Target: TIR domain-containing protein from *Eucalyptus grandis*, sequence MSEAKIIEDIVKKISELKMYDVLLSFRGKDVREYFVKGLNEALAQKGIKTFMDSENLLMGQDFPSKLKEAIEQSRMYVVVFSENYAESWWCLKELVQIQGEKNRTKQLLPIFYKVAPGEVRGQNPREVTGKKQSYEKALTDHESEFGKRKVKKWKEALSKAANVNGIHLHDGNMHGCIPRIVKEIEKMMQRIE
Starting binder design: MKKKEEKIYRFRIKGRNIRLTLEELLKMIEEAIENLKKFRRKLRKSEKKGGNKDSKKPLEKKIKRIEKAIKELEKDKELIKKFIEKHKRR

Computed backbone of the complex, before any changes:
């Protein structure tokens, strides 16, 4: 066997070994300590390999390629939509890439963490009495910094993901929900195979 | 020149063009081993925290597969080191 063939076979093996089962997309400030950390531990108990810290990629010199690599090397995606998810331009960029052409056949499980799909879509205009809908406010603020065209792409990505059948969590009910979420992820992974 | 040019290996994997040197491959192998060791540690922690005996058996099987993969990559690492040394000879 030639050196070139040996090297190619090793790279193929490494590519397969680098695969994550699940990429977790979330706003760390909202949900890391109370929800995502517990979900990640429960997934690990099932031997499910997760990628959960794309925000740490901002510290590296290879930032754009490492994000793209992590997304391409994940078998499915779990997106935790929380109150302040859309404040993070990083989360919005990630969400666009998750739904890109190369990843269209991969499954996405939205988790609506104390937010409704309508809020994620920015289609709840009745929030006039006290608190402006945080998704609408965040996207408006982003227009000033990133321009209308970029924000339009982010709005489209949010709407597309919000229309996927997902799991709805109310009032911080973590206790019964993590096992159900893990069971759904296991079912979805079986369909991938 | 006394300094050897680094040979670049080129191939396609799943529609992607790949270009690398042996030193880059060695680094890739080392990173893969370290990532597998990290995942193994995570699974071992989960095994200790799990109260359900049914969840321990699948984790043990997964851990053994990871250990086998690490052993294979360690062999690959040594093979690539030999290729690097071979290419340094005059």
């Amino acid at each position: 066997m030639s050196e070139a063939k040996i090297i190619e076979d090793i790279v193929k093996k490494i590519s397969e070994l680098k695969m994550y089962d699940v990429l977790l997309s979330f706003r760390g400030k909202d949900v890391r300590e109370y929800f995502v950390k517990g979900l990640n531990e429960a997934l690990a108990q099932k031997g499910i390999k997760t990628f959960m810290d794309s925000e740490n990629l901002l510290m590296g010199q290879d930032f754009p390629s490492k994000l793209k690599e992590a997304i391409e090397q994940s078998r499915m995606y779990v997106v935790v939509f929380s109150e302040n998810y859309a404040e993070s331009w990083w989360c919005l960029k990630e969400l666009v890439q998750i739904q890109g052409e190369k990843n269209r056949t991969k499954q996405l499980l939205p988790i609506f963490y104390k937010v409704a799909p309508g809020e994620v879509r920015g289609q709840n205009p009745r929030e006039v009495t006290g608190k402006k809908q945080s998704y609408e406010k965040a996207l408006t603020d982003h227009e000033s910094e990133f321009g209308k065209r970029k924000v339009k792409k982010w709005k489209e990505a949010l709407s597309k993901a919000a229309n996927v059948n997902g799991i709805h969590l109310h009032d911080g009910n973590m206790h019964g929900c993590i096992p159900r979420i893990v069971k759904e992820i296991e079912k979805m992974m079986q369909r991938i195979e | 020149m006394k300094k050897k040019e680094e040979k670049i290996y080129r191939f396609r994997i799943k529609g992607r063009n790949i270009r690398l040197t042996l030193e880059e491959l060695l680094k890739m192998i080392e990173e893969a081993i370290e990532n597998l060791k990290k995942f193994r540690r995570k699974l071992r922690k989960s095994e200790k925290k799990g109260g359900n005996k049914d969840s321990k058996k699948p984790l043990e099987k997964k851990i053994k597969r990871i250990e086998k993969a690490i052993k294979e990559l360690e062999k690959d690492k040594e093979l690539i080191k030999k290729f690097i040394e071979k290419h340094k000879r005059r």

The structures and the outcomes are both computed, not measured: the effect of each sequence change is inferred from how confidently a structure prediction model places the binder against the target.

## Variant 1: positions 39 and 42

The template is the starting design, and the substitutions are phenylalanine 39 to arginine and lysine 42 to tryptophan, both in the binder's helix 1. Together they bring a predicted gain, so both are carried forward. Phe39 rests against the target's Lys49; Arg39 keeps that contact and adds a salt bridge with the target's Asp21. Lys42 touches only target Ala44, whereas Trp42 also reaches Gly47, Ile48 and Lys49. A likely reason is that arginine supplies a charge partner for Asp21 while the large aromatic ring covers more surface. The pair was tested together, so the credit is shared.

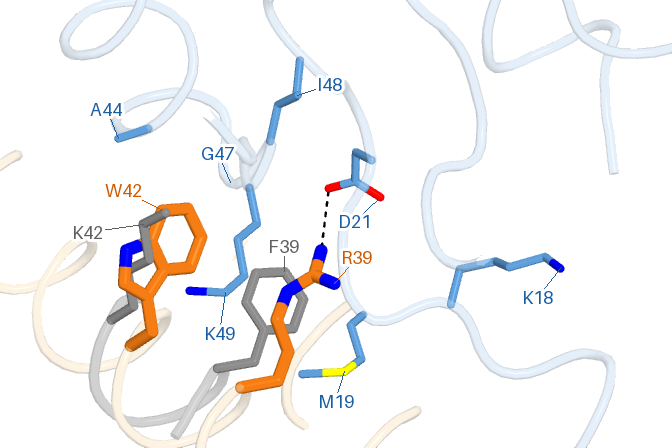
Phenylalanine 39 to arginine and lysine 42 to tryptophan, old side chains in gray and new ones in orange, near the target's Asp21, Ala44, Gly47, Ile48 and Lys49 in blue. The close-ups each come from a single predicted structure, whose polar contacts are dashed; a bond that most other predictions lack is treated as absent in the text.

## Variant 2: positions 18 and 29

Isoleucine 18 to lysine, in strand 2, is combined with isoleucine 29 to threonine, in helix 1. No real change in binding is predicted, and the template stays as it is. Ile18 only grazes the target's Val11, and Lys18 has no lasting contact. Ile29 sits against target Ile10; the smaller, more polar Thr29 touches Ile10 and Ile14 only lightly. Some apolar contact is lost, but binder Leu25 now reaches Ile10, which may help to balance the account.

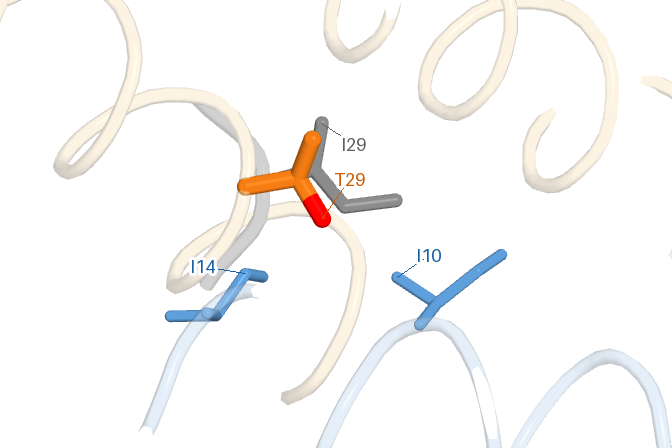
Isoleucine 29 to threonine, with the target's Ile10 and Ile14.

## Variant 3: positions 25 and 39

Both substitutions fall in helix 1: leucine 25 to tyrosine and arginine 39 to serine. This variant is expected to be a weaker binder than the template, which is kept. Tyr25 holds the leucine's contact with target Ile7 and adds Val11. Ser39 forms a hydrogen bond to target Lys49, but it is short and uncharged, and the salt bridge with Asp21 disappears. Losing that charge pair is a plausible cause, though this variant alone cannot separate it from the change at position 25.

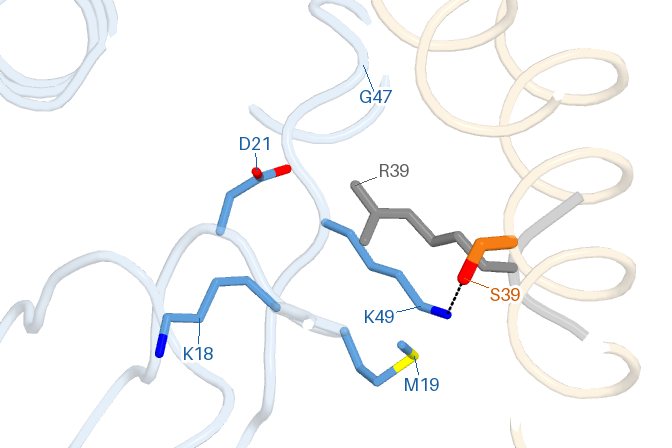
Arginine 39 to serine, near the target's Asp21 and Lys49.

## Variant 4: positions 28 and 79

Here methionine 28 becomes isoleucine in helix 1, and leucine 79 becomes serine in helix 2. The result is a predicted loss, and the template is unchanged. Ile28 still rests on the target's Ile14, just as Met28 does. Leu79 brushes target Ile6, while the small, polar Ser79 has no lasting contact. These differences are slight, and the contacts do not fully explain the outcome; less apolar surface near Ile6 may be part of it.

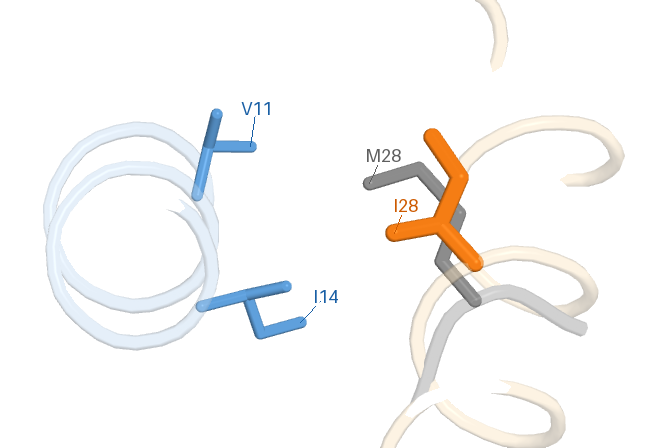
Methionine 28 to isoleucine, with the target's Val11 and Ile14.

## Variant 5: positions 28 and 59

Methionine 28 is changed again, this time to leucine, alongside leucine 59 to glutamine in helix 2. The prediction is again for weaker binding, so neither substitution is kept. Leu28 makes only a light contact with target Ile14, where Met28 sits firmly. Gln59 gains hydrogen bonds to the backbone of target Ala44 and Gln45 and rests on Gly47, and binder Arg65 forms a salt bridge with target Glu193. The added polar contacts evidently do not make up the difference. Reduced apolar contact at Ile14 is one possible reason, but the two substitutions are not separated.

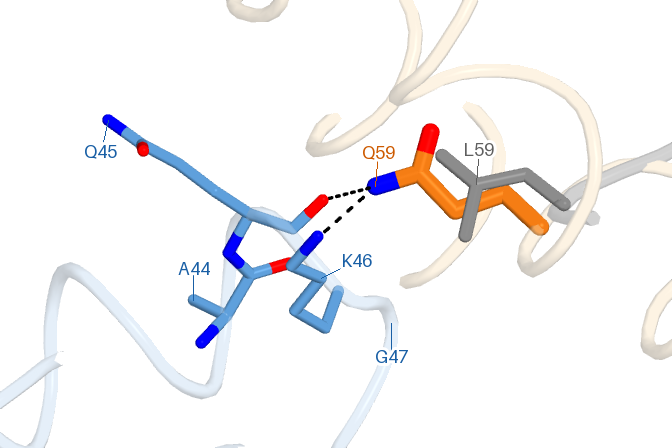
Leucine 59 to glutamine, beside the target's Ala44, Gln45, Lys46 and Gly47.

## Variant 6: positions 25 and 83

Leucine 25 to tyrosine returns, now paired with phenylalanine 83 to methionine in helix 2. Predicted binding is about level with the template, which remains in place. Tyr25 again touches target Ile7 and Val11. Met83 keeps the phenylalanine's contacts with target Glu3 and Ile6 and adds Ile7, as a long apolar side chain plausibly can. Since Tyr25 is tolerated in this pairing, suspicion for the loss in variant 3 shifts toward serine 39, without proving it.

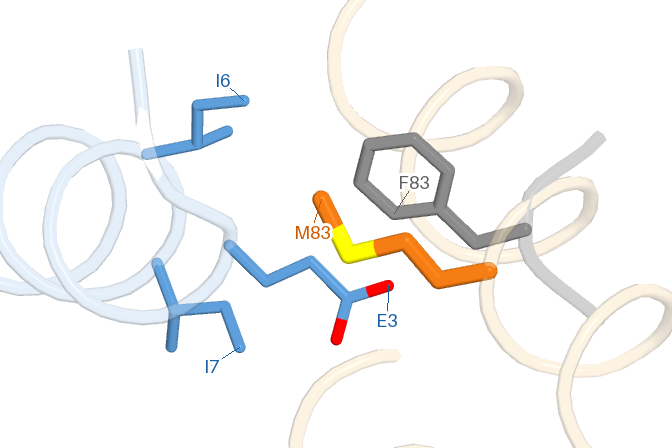
Phenylalanine 83 to methionine, with the target's Glu3, Ile6 and Ile7.

## Variant 7: positions 14 and 69

Lysine 14 to proline lies in a binder loop, and alanine 69 to glutamine in helix 2. This variant is expected to be a stronger binder, and it becomes the new template. The contacts do not explain why. Neither Lys14 nor Pro14 has a lasting contact with the target, and Gln69 only brushes target Leu17. Elsewhere, binder Ile13, Arg16 and Asn35 each lose a contact. Proline is more rigid than lysine and may steady the loop, but that is a guess the contacts cannot test.

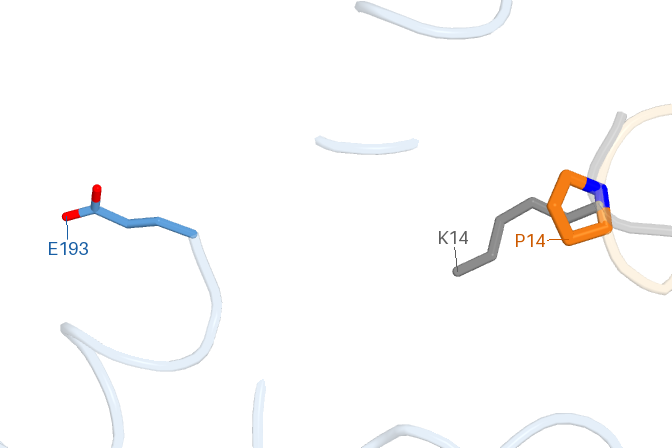
Lysine 14 to proline, with the target's Glu193.

## Variant 8: positions 55 and 58

Two substitutions sit near the start of helix 2: serine 55 to asparagine and proline 58 to isoleucine. A further predicted gain follows, and both are carried forward into the template. Ser55 barely meets target Gln45, whereas Asn55 rests on Gln45 and Lys46 and forms a hydrogen bond to Lys46. Pro58 has no lasting contact, while Ile58 lies against Lys46. The larger side chains probably help by filling space that the originals leave open, though their shares cannot be divided.

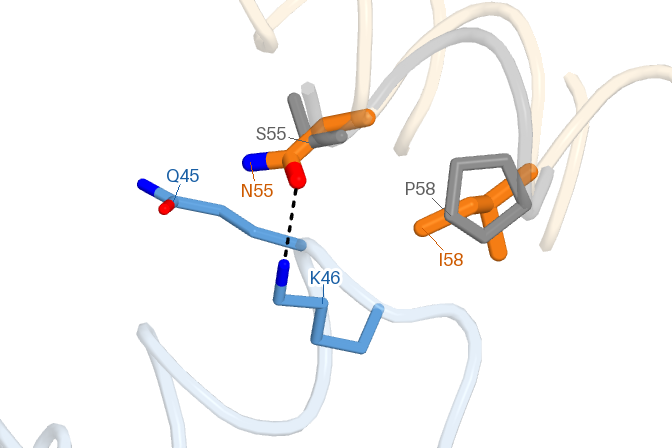
Serine 55 to asparagine and proline 58 to isoleucine, with the target's Gln45 and Lys46.

## Variant 9: positions 62 and 83

Lysine 62 to phenylalanine and phenylalanine 83 to valine both fall in helix 2. A large predicted loss results, and the template stands. Lys62 forms hydrogen bonds to the backbone of target Lys46 and Gly47; Phe62 still rests on Gly47 but cannot form those bonds through its side chain. Val83 keeps Glu3 but loses Ile6 and Ile7, and binder Ile58 loses Lys46. Missing polar contacts at one end and a shorter apolar side chain at the other may both contribute.

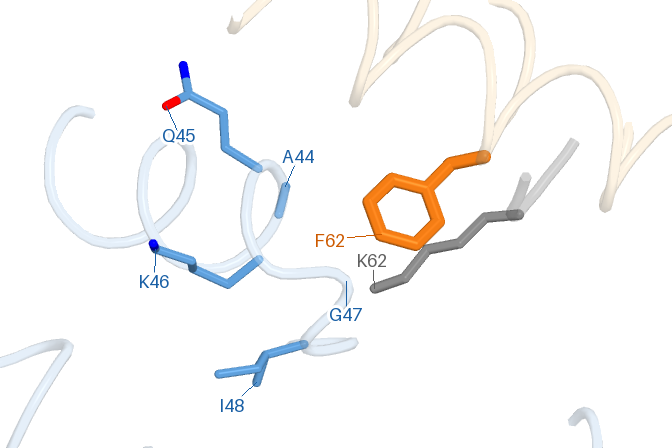
Lysine 62 to phenylalanine, with the target's Lys46 and Gly47.

## Variant 10: positions 43 and 72

Next come leucine 43 to glutamate in helix 1 and glutamate 72 to asparagine in helix 2. This variant is expected to be a much weaker binder and is set aside. Leu43 rests on target Gly47; Glu43 has no lasting contact. Position 72 brushes target Lys13 both before and after. Binder Asn55 also loses its contacts with target Gln45 and Lys46. Placing a charged side chain where an apolar one was buried against Gly47 is the likelier cause, but the pairing leaves room for doubt.

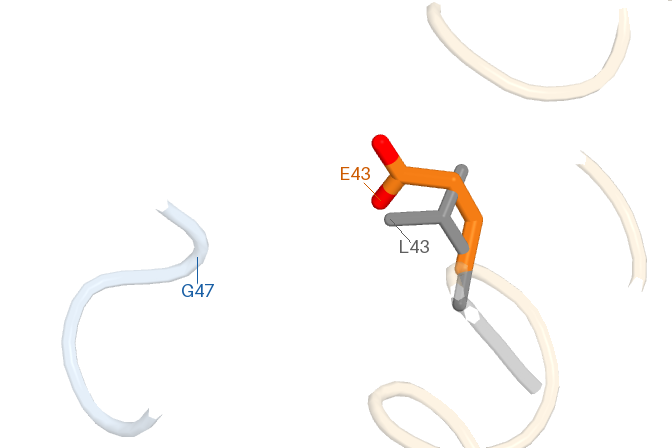
Leucine 43 to glutamate, with the target's Gly47.

## Variant 11: positions 59 and 62

In helix 2, leucine 59 becomes serine and lysine 62 becomes arginine. Again the predicted loss is large, and the template does not change. Leu59 lightly touches target residues 44 to 47, and Ser59 touches none of them. Arg62 keeps a hydrogen bond to the backbone of Gly47 and gains salt bridges with target Asp21 and Glu193, but it also lies close to the like-charged target Arg75. Asn55 and Ile58 lose their contacts with Gln45 and Lys46. New salt bridges therefore do not rescue the variant; lost apolar contact at position 59 may weigh more.

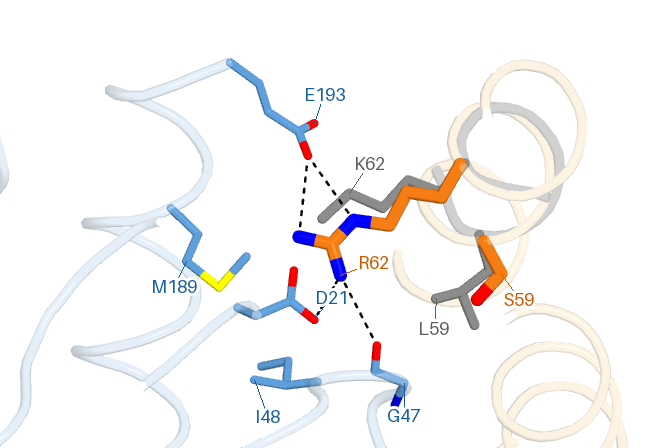
Lysine 62 to arginine and leucine 59 to serine, with the old binder laid onto the new pose, near the target's Asp21, Gly47 and Glu193.

## Variant 12: positions 9 and 15

Tyrosine 9 to leucine, in strand 1, joins glycine 15 to alanine, in a loop. Predicted binding holds steady, so the template is retained. Tyr9 forms a hydrogen bond to target Glu3 and rests on Ala4 and Ile7, all of which Leu9 gives up. Gly15 only grazes target Lys102, and Ala15 does not reach it. Binder Lys86, however, gains a salt bridge with Glu3, which may compensate by giving that acid a new partner.

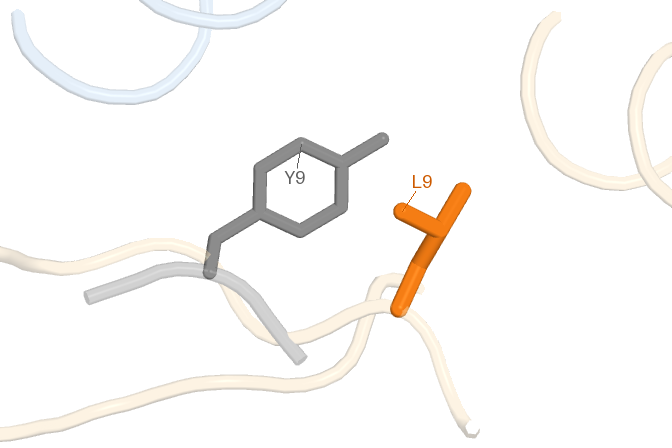
Tyrosine 9 to leucine, with the old binder laid onto the new pose.

## Variant 13: positions 9 and 32

Tyrosine 9 is now changed to isoleucine, together with alanine 32 to valine in helix 1. The outcome is a large predicted loss, and the template is kept. Ile9 retains target Ile7 but not Glu3 or Ala4. Val32 keeps Ile14 and adds Leu17 and Lys18, so it touches more of the target than Ala32 does. Because Leu9 is tolerated in variant 12, losing the tyrosine's contacts is not an obvious explanation. The bulkier valine may crowd a tight spot, but the contacts do not settle it.

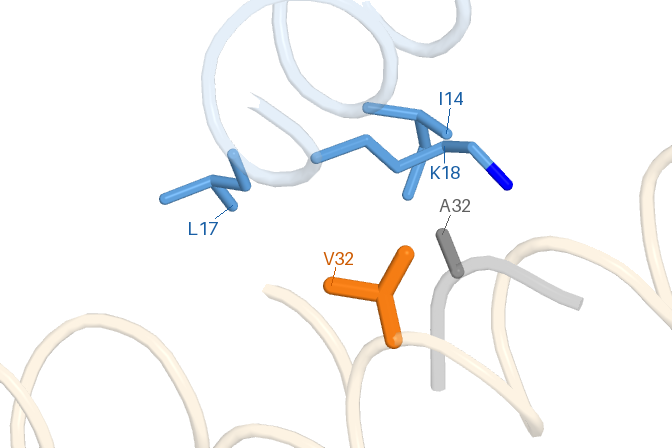
Alanine 32 to valine, with the target's Ile14, Leu17 and Lys18.

## Variant 14: positions 72 and 83

Two helix 2 substitutions follow: glutamate 72 to glutamine and phenylalanine 83 to tyrosine. Neither a gain nor a loss is predicted, and the template stays. Gln72 brushes target Lys13 much as Glu72 does. Tyr83 keeps Glu3 and Ile6 but loses Ile7. Tyrosine is close to phenylalanine in size and aromatic character, which probably explains the small effect.

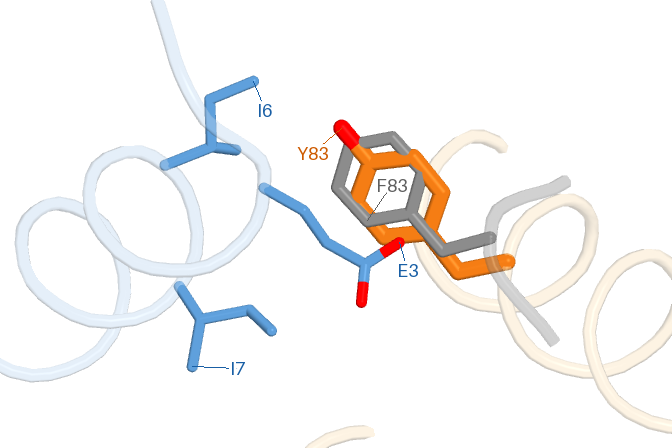
Phenylalanine 83 to tyrosine, with the target's Glu3, Ile6 and Ile7.

## Variant 15: positions 12 and 83

Arginine 12 to histidine, in strand 1, is paired with phenylalanine 83 to histidine. The variant is expected to bind about as well as the template, which is not replaced. Position 12 grazes target Glu8 with either side chain. His83 gives up Ile6 and Ile7 but forms a hydrogen bond to Glu3, and that polar contact may offset the apolar loss.

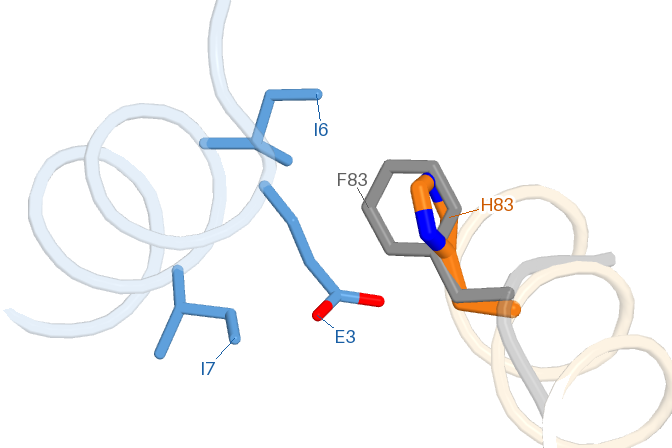
Phenylalanine 83 to histidine, with the target's Glu3, Ile6 and Ile7.

## Variant 16: positions 11 and 29

Phenylalanine 11 to histidine, in strand 1, comes with isoleucine 29 to valine, in helix 1. Predicted strength is essentially unchanged, and the template continues. His11 keeps target Glu8 and Val11 but loses Ile7. The shorter Val29 keeps Ile14 and loses Ile10. Binder Leu25 picks up both Ile10 and Val11, and Leu20 also reaches Val11, so neighboring apolar side chains may cover the shortfall.

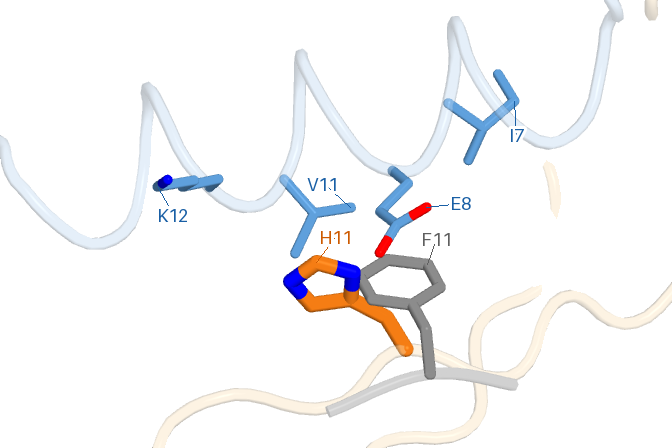
Phenylalanine 11 to histidine, with the target's Ile7, Glu8 and Val11.

## Variant 17: positions 59 and 87

Leucine 59 to isoleucine and histidine 87 to glutamate both lie in helix 2. The prediction shows no meaningful difference, and the template is left alone. Ile59 rests on target Gly47, a firmer contact than Leu59 makes. Glu87 loses the histidine's hydrogen bond to target Glu3, as expected when one acid faces another, and Tyr9 loses its bond to Glu3 too. The firmer contact at Gly47 may balance these losses.

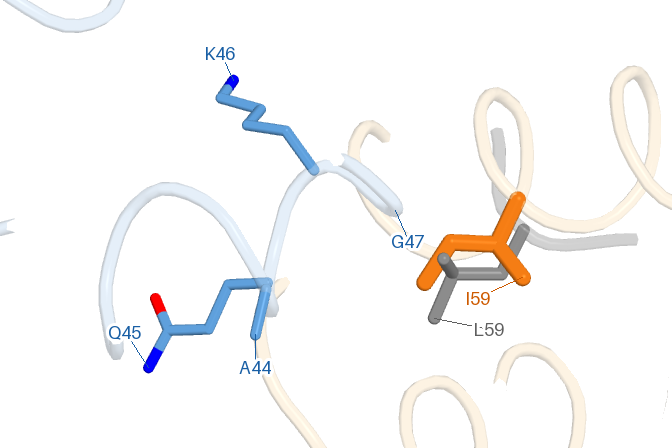
Leucine 59 to isoleucine, with the target's Ala44, Gln45, Lys46 and Gly47.

## The best design

The template from variant 8 is the overall best and is predicted to bind far more strongly than the starting design. It carries Pro14, Arg39, Trp42, Asn55, Ile58 and Gln69.

Final design: MKKKEEKIYRFRIPGRNIRLTLEELLKMIEEAIENLKKRRRWLRKSEKKGGNKDNKKILEKKIKRIEKQIKELEKDKELIKKFIEKHKRR

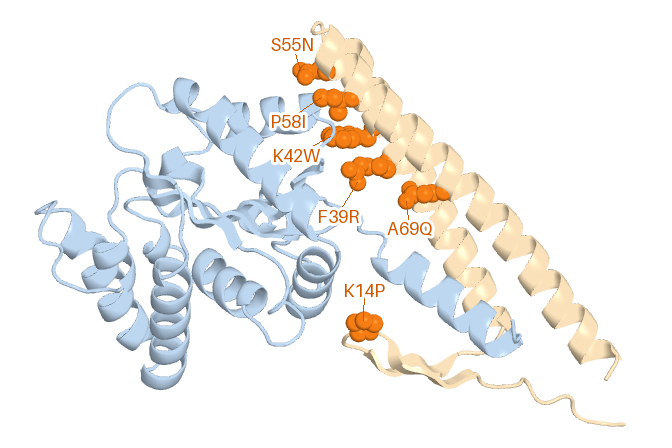
The whole final complex, target in pale blue and binder in pale orange, with the side chains that differ from the starting design as orange spheres.

## What this target wants from a binder

The predictions favor a well-filled contact around target residues 44 to 49. There, binder position 42 suits a broad aromatic, position 43 an apolar side chain rather than an acid, and positions 55 and 58 an asparagine and an isoleucine. Position 59 appears to prefer an apolar residue: isoleucine is tolerated, while glutamine and serine appear only in weaker pairs. Lysine is the safest choice at 62, since phenylalanine and arginine each belong to a pair with a large predicted loss. Arginine at 39 is favored as a partner for target Asp21.

Along the target's first helix, the binder needs apolar cover, but individual positions vary in strictness. Methionine is best kept at 28, and alanine at 32 is the cautious choice. Position 83 accepts methionine, tyrosine or histidine, while valine there belongs to a much weaker pair. Positions 11 and 29 tolerate modest changes, and leucine is tolerated at 9.

Most of these lessons come from paired substitutions, so they are leanings rather than rules. The broader caution is that extra hydrogen bonds or salt bridges do not reliably repay lost apolar contact, and that the gain with Pro14 and Gln69 remains unexplained.